# Reviewing a nanobody interface on a stress-response A/B barrel protein

A leucine on the surface of a helix marked the centre of this site, with charged helix residues on one side and a short loop and a strand edge on the other. The target was a stress-response A/B barrel domain-containing protein from Thalassospira.

Target sequence: MLRHIVLLQISDAVPASEIDGLLRELSEVALETPGIRAFVGGPKTPGSGMSQGFTHALTIDFTDALARDSYLSGLDKDGVGRRISEMTVGGLGGVLAINIDISDMKAPDDMAPKKLQAKWT

Starting nanobody: EVQLVESGGGVVQPGGSLRLSCAASGFSISILVLFWYRQAAGIERELIASIARDGSTYYVDSVKGRFTISRDNSENTMYLQMNSLRAEDTGLYYCAASTLDGFRVNGYWGQGTLVTVSS

A model of the two together, with the target as the first chain:
């Protein structure tokens, strides 16, 4: 399972309703996408240090790389990348994205309670 | 908290049928997007069928025409009717559900039920 992590430097000139509308659209598409198992998005919490000017984050958990590539390709065809770059400081310079493998990050069952394992994932 | 419990797995001969059930608790299935996945030995889980909130269904080509996904809101249960079973259908079958709360999508998995197709 892959976790796709995106940080955004949303411009102060962008109304909150515009970024909320984008997040709603992305989350509704994610809900109906079989290869997506989690979606979380929103503004950073107040008082977050070391944010480097990033204001918002979203994370997407994909079952595999094929699901990720299919979803992101669909977003490109719909012009979502262009919409994001119009909201960010410095266009694509205001977007940071990484992927991590989370299938091996679970605590061993013999060392952790199941409820702790559920919180971790 | 959503909990999903699969049942109806077992041993069946090629050409046979099974009906899998996925009982949900914690949420009404009417607001869930629901999925069936399967996992053969040494392979990652694969989607085989889904049913959207509006009742629209999806099937992968390998099961299309043989498998039918459905739900019964009054029993809070999803089903997978599997007909014309083949040896390659052997595996652990998982139900899964997705919820939307605000901008957050949360995914849930059942524990799986084993289906064995052998002569």
């Amino acid at each position: 399972m892959l976790r796709h992590i995106v940080l955004l430097q949303i411009s102060d000139a962008v109304p909150a309703s515009e970024i909320d509308g984008l997040l709603r659209e992305l989350s509704e598409v994610a809900l109906e996408t079989p290869g997506i198992r989690a979606f979380v998005g929103g503004p950073k919490t107040p008082g977050s240090g070391m944010s480097q000017g990033f204001t918002h984050a979203l994370t997407i958990d994909f079952t595999d790389a094929l699901a990720r590539d299919s979803y992101l390709s669909g977003l490109d065809k719909d012009g979502v990348g262009r919409r994001i770059s119009e909201m960010t400081v410095g266009g694509l310079g205001g977007v940071l994205a990484i992927n991590i493998d989370i299938s091996d990050m679970k605590a061993p069952d013999d060392m952790a309670p199941k409820k702790l394992q559920a919180k971790w994932t | 908290e959503v909990q999903l419990v699969e049942s109806g797995g077992g041993v069946v001969q090629p050409g046979g049928s099974l009906r899998l059930s996925c009982a949900a608790s914690g949420f009404s299935i009417s607001i869930l997007v629901l999925f069936w996945y399967r996992q053969a030995a040494g392979i990652e889980r694969e989607l085989i069928a889904s049913i959207a909130r509006d009742g629209s269904t999806y099937y992968v080509d390998s099961v299309k025409g043989r498998f039918t996904i459905s739900r019964d809101n009054s029993e809070n249960t999803m089903y997978l009717q599997m007909n014309s079973l083949r040896a390659e259908d052997t595996g652990l079958y998982y139900c899964a559900a997705s919820t939307l709360d605000g901008f957050r999508v949360n995914g849930y998995w059942g524990q799986g039920t084993l289906v064995t197709v052998s002569s």

All structures and outcomes here were computed predictions, not laboratory measurements. Numbering is sequential along each chain and follows no antibody scheme.

In the starting model, binder V33, R53, L100 and V105 surrounded that leucine, target L31. Binder F35 and L47 rested on target P34, while CDR3 paired its backbone with target R37 and F39. Each round was built on the best design so far, the incumbent, and compared with it.

## Round 1

Predicted affinity fell sharply after A to Y at position 96 and R to L at position 104. Binder A96 had grazed target R37, and binder R104 had lain against target V40. The variant could not be placed reliably, and neither substitution could be blamed alone.

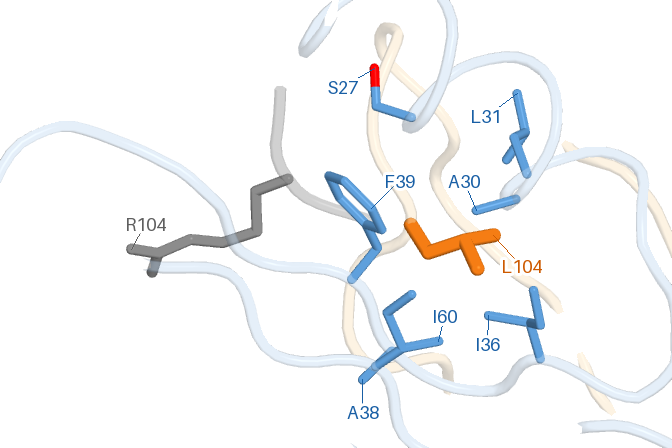
R to L at position 104, overlaid on the incumbent's pose near target A38 and F39, with the old side chain gray, the new one orange and target residues blue. Only one of the repeated predictions is pictured each time, with dashes for its possible hydrogen bonds; the text counts only contacts that most of the models share.

## Round 2

I judged F to I at position 35 with R to K at position 104 a heavy loser for predicted binding. Binder F35 had covered target P34 and binder R104 had met target V40, but the new pose was uncertain. Aromatic rings stack well on proline, so losing the ring may have contributed.

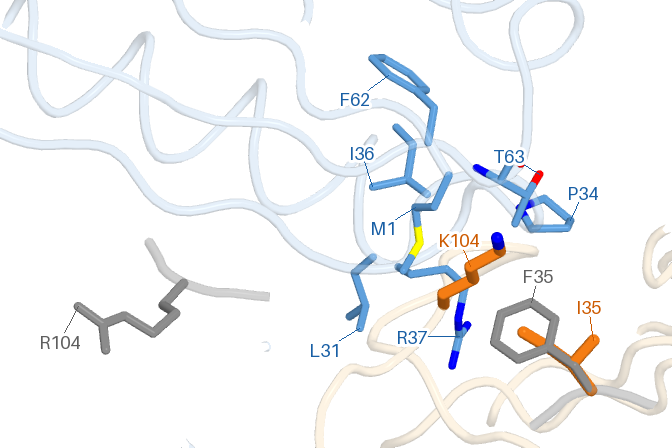
F to I at position 35 and R to K at position 104, overlaid on the incumbent's pose near target L31, P34 and R37.

## Round 3

The outcome of R to Y at position 53 and S to F at position 98 was a large loss of modelled binding. Binder R53 had formed a salt bridge with target E32, and binder S98 a hydrogen bond with target R37. No dependable pose emerged, leaving lost polar contacts and crowding as possible causes.

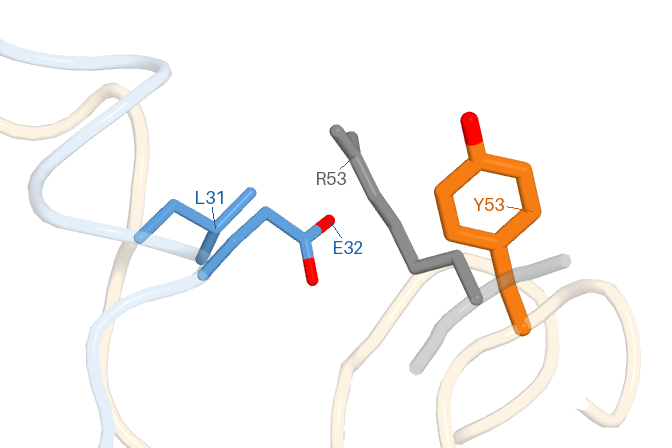
R to Y at position 53, overlaid on the incumbent's pose beside target L31 and E32.

## Round 4

V to W at position 105 with Y to W at position 108 gave what was predicted to be a much worse binder. Binder V105 had nestled among target A30, L31 and F39, and the backbone of binder Y108 had bonded to target R37. The variant found no convincing placement, perhaps because tryptophan overfilled the valine's space.

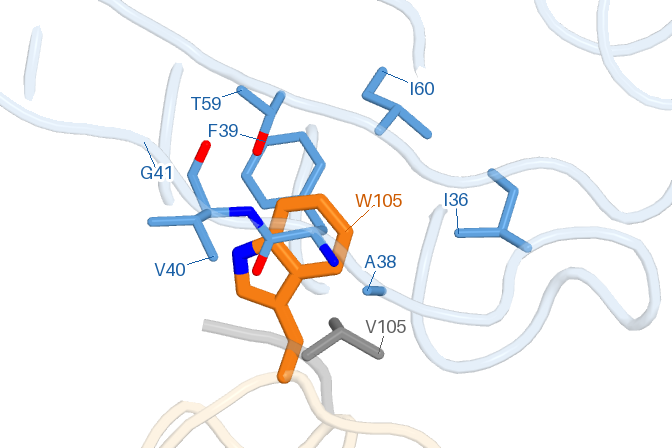
V to W at position 105, overlaid on the incumbent's pose near target I36, F39 and V40.

## Round 5

Computed affinity declined after A to L at position 97 and F to R at position 103. Binder A97 had bonded through its backbone to target R37, and binder F103 had lain across target D20, L23 and R24. The new pose was unreliable, so repulsion from target R24 remained only a guess.

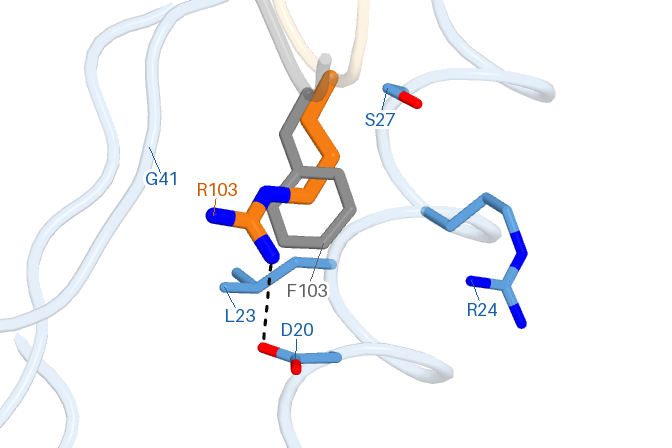
F to R at position 103, with target D20, L23 and R24.

## Round 6

I rated A to S at position 52 with F to Y at position 103 a big winner for predicted binding. Binder S52 hydrogen-bonded to target E32, which alanine had only brushed. Binder Y103 kept the ring's packing and added a hydrogen bond to the backbone of target D20.

The pose also shifted: binder Y37 moved its hydrogen bond from the backbone of target P34 to that of G35, and binder R53 lost its salt bridge. Both new hydroxyls found partners at little cost in bulk, but their contributions could not be separated. The pair was carried forward.

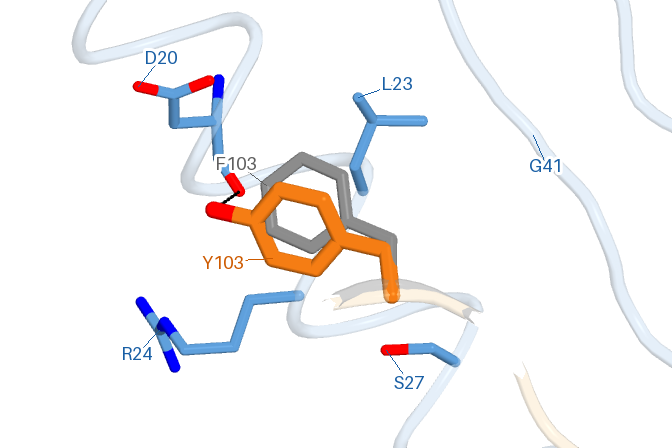
F to Y at position 103, with target D20, L23 and R24.

## Round 7

V to M at position 105 brought a loss of modelled binding. Methionine kept the backbone bond to target F39 but left target S27 and A30 for R37 and A38. The pose shifted, and although binder R53 gained salt bridges, binder F35 came off target P34. Compact valine apparently fitted better between helix and strand.

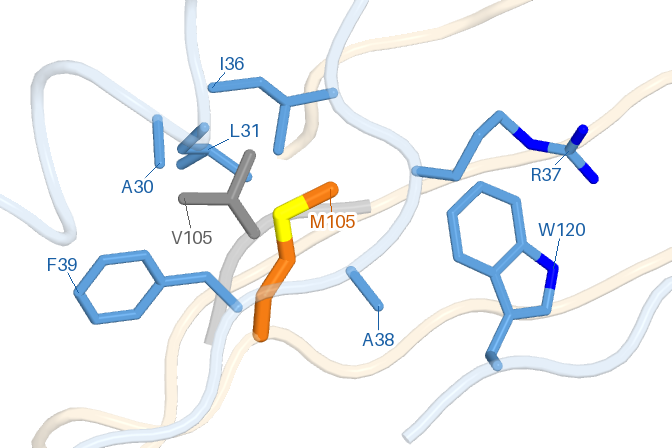
V to M at position 105, with target L31, I36 and F39.

## Round 8

T to G at position 99 with R to G at position 104 was expected to make a far poorer binder. Binder T99 had skimmed target L31, and binder R104 had leaned on target V40. No trustworthy pose remained. Two glycines may have loosened CDR3 as well as removing packing.

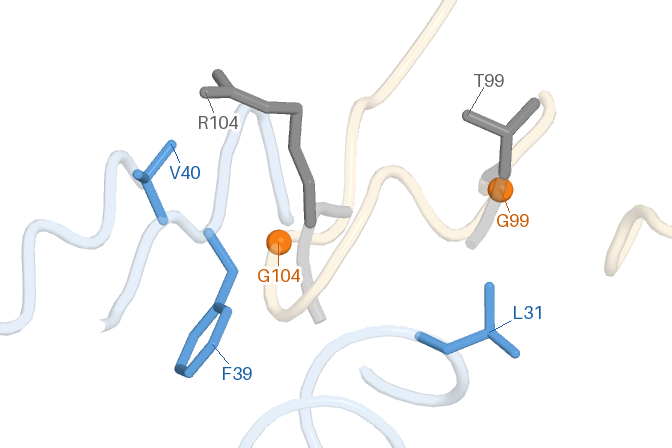
T to G at position 99 and R to G at position 104, overlaid on the incumbent's pose near target L31, F39 and V40.

## Round 9

Predicted affinity dropped steeply after V to I at position 33 and F to Y at position 35. Binder I33 kept target L31 but lost E32, and the ring at position 35 left target T33 and P34 for R37. In the shifted pose, binder R53 and S98 also lost target L31. This face seemed to have little spare room, though either substitution could have been responsible.

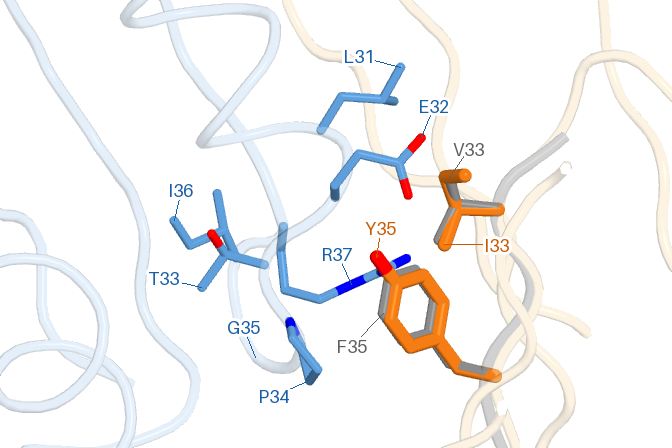
V to I at position 33 and F to Y at position 35, with the old binder overlaid on the new pose near target L31, P34 and R37.

## Round 10

I called Y to W at position 103 a major loser for computed binding. Tryptophan still touched target D20, L23 and R24, but the hydrogen bond to the D20 backbone was gone. The contacts alone hardly explained so large a drop, and the bigger ring may have fitted the helix poorly.

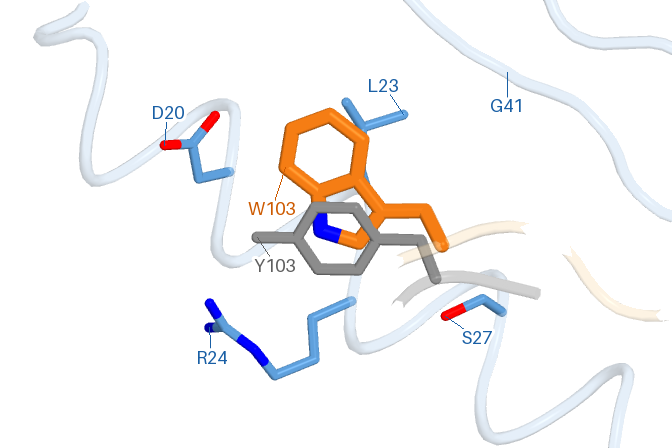
Y to W at position 103, with target D20, L23 and R24.

## Round 11

The result of L to T at position 100 was a loss of predicted binding. Both side chains contacted target L31, but the smaller, more polar threonine probably covered it less well. Elsewhere, binder R53 gained a salt bridge to target E28, and binder Y103 moved its hydrogen bond from the backbone of target D20 to its side chain.

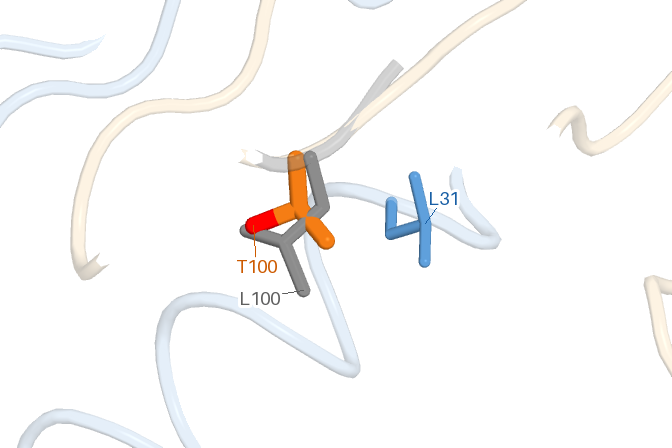
L to T at position 100, with the old binder overlaid on the new pose beside target L31.

## Round 12

T to S at position 99 was probably a neutral change for modelled binding. Both residues only grazed target L31, suggesting that threonine's methyl group did little there.

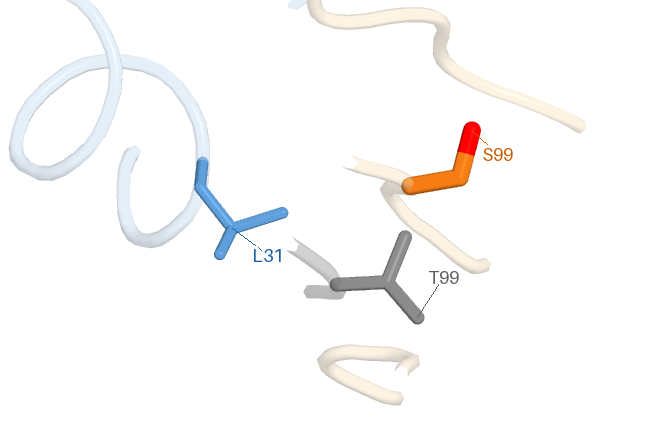
T to S at position 99, with target L31.

## Round 13

Expected affinity was essentially unchanged after N to Q at position 106. Asparagine had scarcely reached target R37 and A38, whereas glutamine hydrogen-bonded to the R37 backbone. That bond may merely have replaced one to water, and the incumbent kept N106.

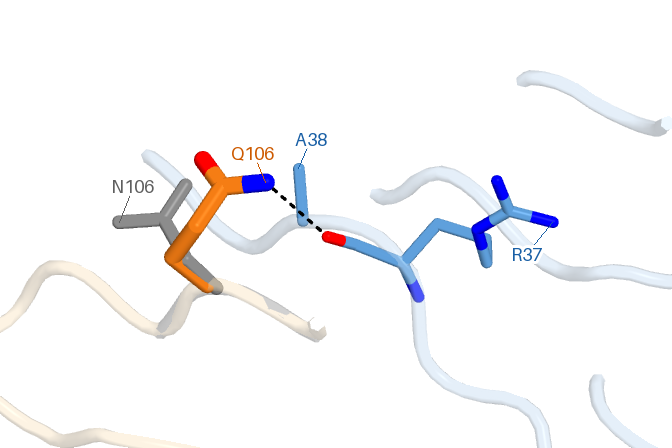
N to Q at position 106, with target R37 and A38.

## Round 14

I counted L to I at position 100 a winner for predicted binding. Isoleucine held target L31 and also reached S27, while binder S98 gained a hydrogen bond to the target L31 backbone. Branching nearer the backbone seemed to improve the fit while keeping the contact hydrophobic. I100 joined the incumbent.

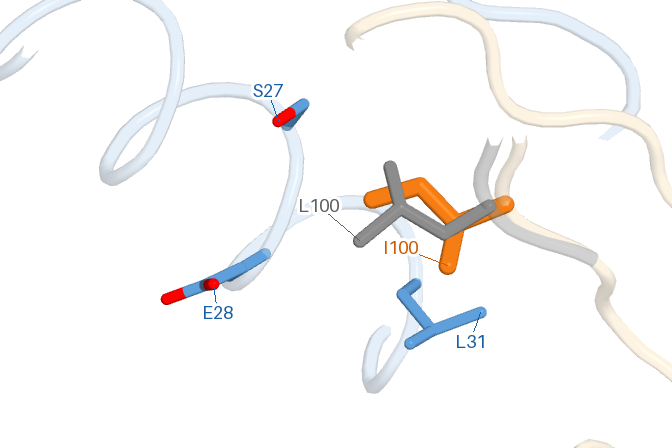
L to I at position 100, with target S27, E28 and L31.

## Round 15

F to Y at position 35 with Y to W at position 103 produced a large loss of computed binding. Binder F35 had sat on target P34 and binder Y103 on target D20, L23 and R24, but the variant had no reliable pose. Tryptophan had already been costly alone, so the part played by Y35 stayed unclear.

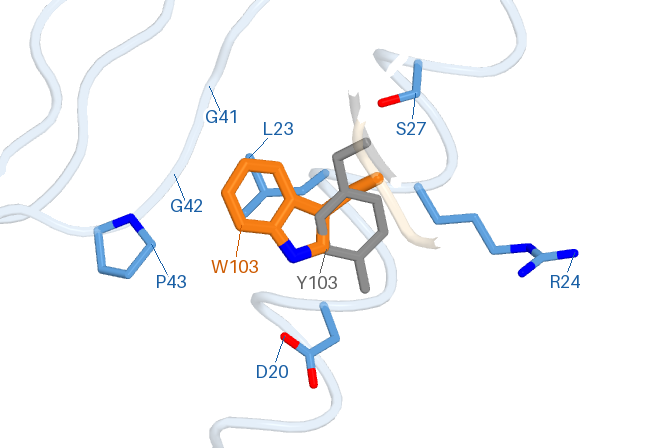
Y to W at position 103, with target D20, L23, R24 and S27.

## Round 16

R to T at position 53 was predicted to make a worse binder. Arginine had lain against target L31, while threonine only brushed target E32. Binder S98 also lost its bond to the target L31 backbone. Arginine's long aliphatic stem probably supplied reach that threonine lacked.

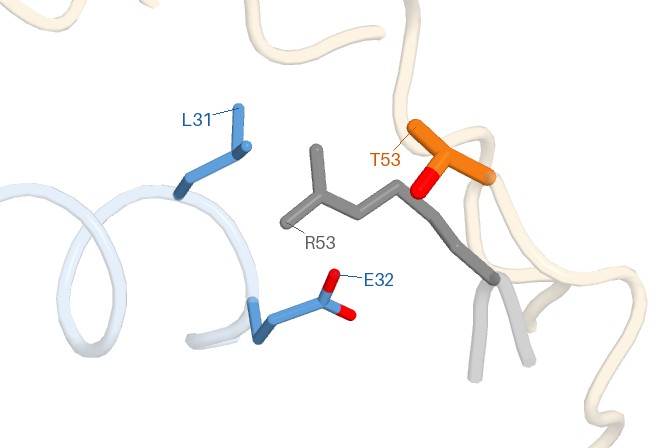
R to T at position 53, with target L31 and E32.

## Round 17

Modelled affinity improved after S to N at position 98. Asparagine retained serine's packing and backbone hydrogen bond at target L31 and added a bond to the backbone of target T33, although binder V105 lost touch with target I36. The longer amide appeared to suit the exposed backbone where the helix ended. N98 was carried forward.

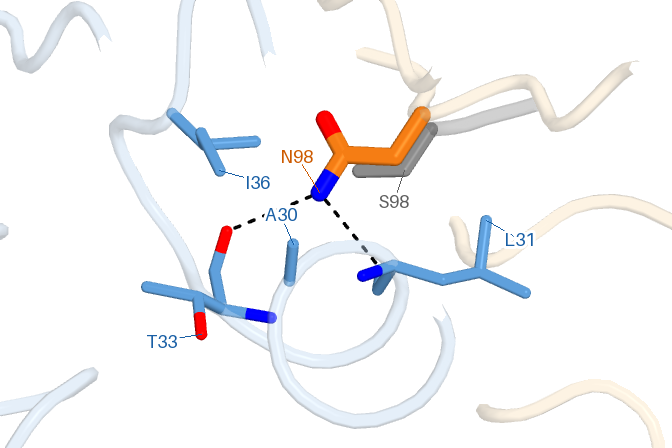
S to N at position 98, with target A30, L31 and T33.

## Round 18

I marked R to N at position 104 with Y to N at position 108 a loser for predicted binding. Binder N104 only skimmed target V40, where arginine had packed, and position 108 made no lasting contact before or after. Lost packing was a plausible cause, but an effect of position 108 on loop shape could not be excluded.

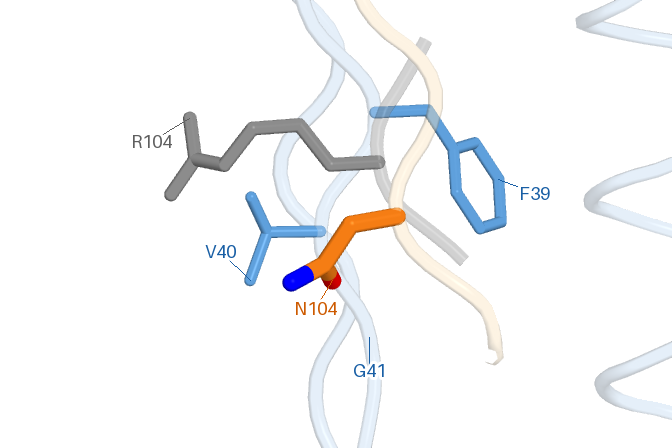
R to N at position 104, with target F39, V40 and G41.

## Round 19

The outcome of Y to L at position 103 was no real change in predicted binding. Leucine kept target L23 and R24 but gave up D20, hydrogen bond included. That bond therefore seemed dispensable, pointing to size or shape as tryptophan's problem. The incumbent kept Y103.

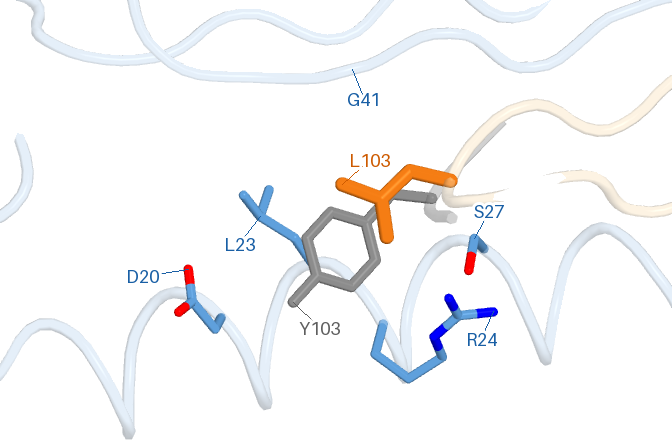
Y to L at position 103, with target D20, L23 and R24.

## The best design and what the predictions favored

The round 17 design finished best, far ahead of the start in predicted binding and with a confidently modelled interface. It carried A to S at position 52, S to N at position 98, L to I at position 100 and F to Y at position 103.

Final nanobody: EVQLVESGGGVVQPGGSLRLSCAASGFSISILVLFWYRQAAGIERELIASISRDGSTYYVDSVKGRFTISRDNSENTMYLQMNSLRAEDTGLYYCAANTIDGYRVNGYWGQGTLVTVSS

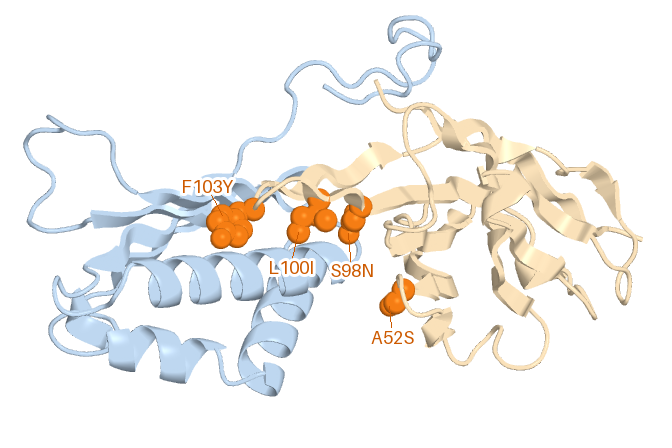
The whole final complex, with the target pale blue, the binder pale orange and side chains that differ from the start as orange spheres.

The predictions favored close nonpolar packing around target L31: isoleucine at binder position 100, compact valine at 105 and long arginine at 53, with V33 alongside. On the nearby helix surface at target L23 and R24, binder position 103 accepted tyrosine or leucine.

At the helix end, they favored binder N98 for bonding to the target backbone. Binder S52 offered target E32 a hydroxyl, though it was never tried alone. Binder F35 on target P34 and binder R104 on target V40 also looked worth keeping, on evidence from paired substitutions only. The backbones of binder V105 and G107 held the strand edge at target F39 and R37.

The predictions disfavored tryptophan at binder position 103, methionine at 105 and threonine at 53 or 100. Paired substitutions also argued against enlarging 33 and 35 together or placing glycine at both 99 and 104. Overall, side-chain fit was a better guide to predicted binding than an extra hydrogen bond or salt bridge.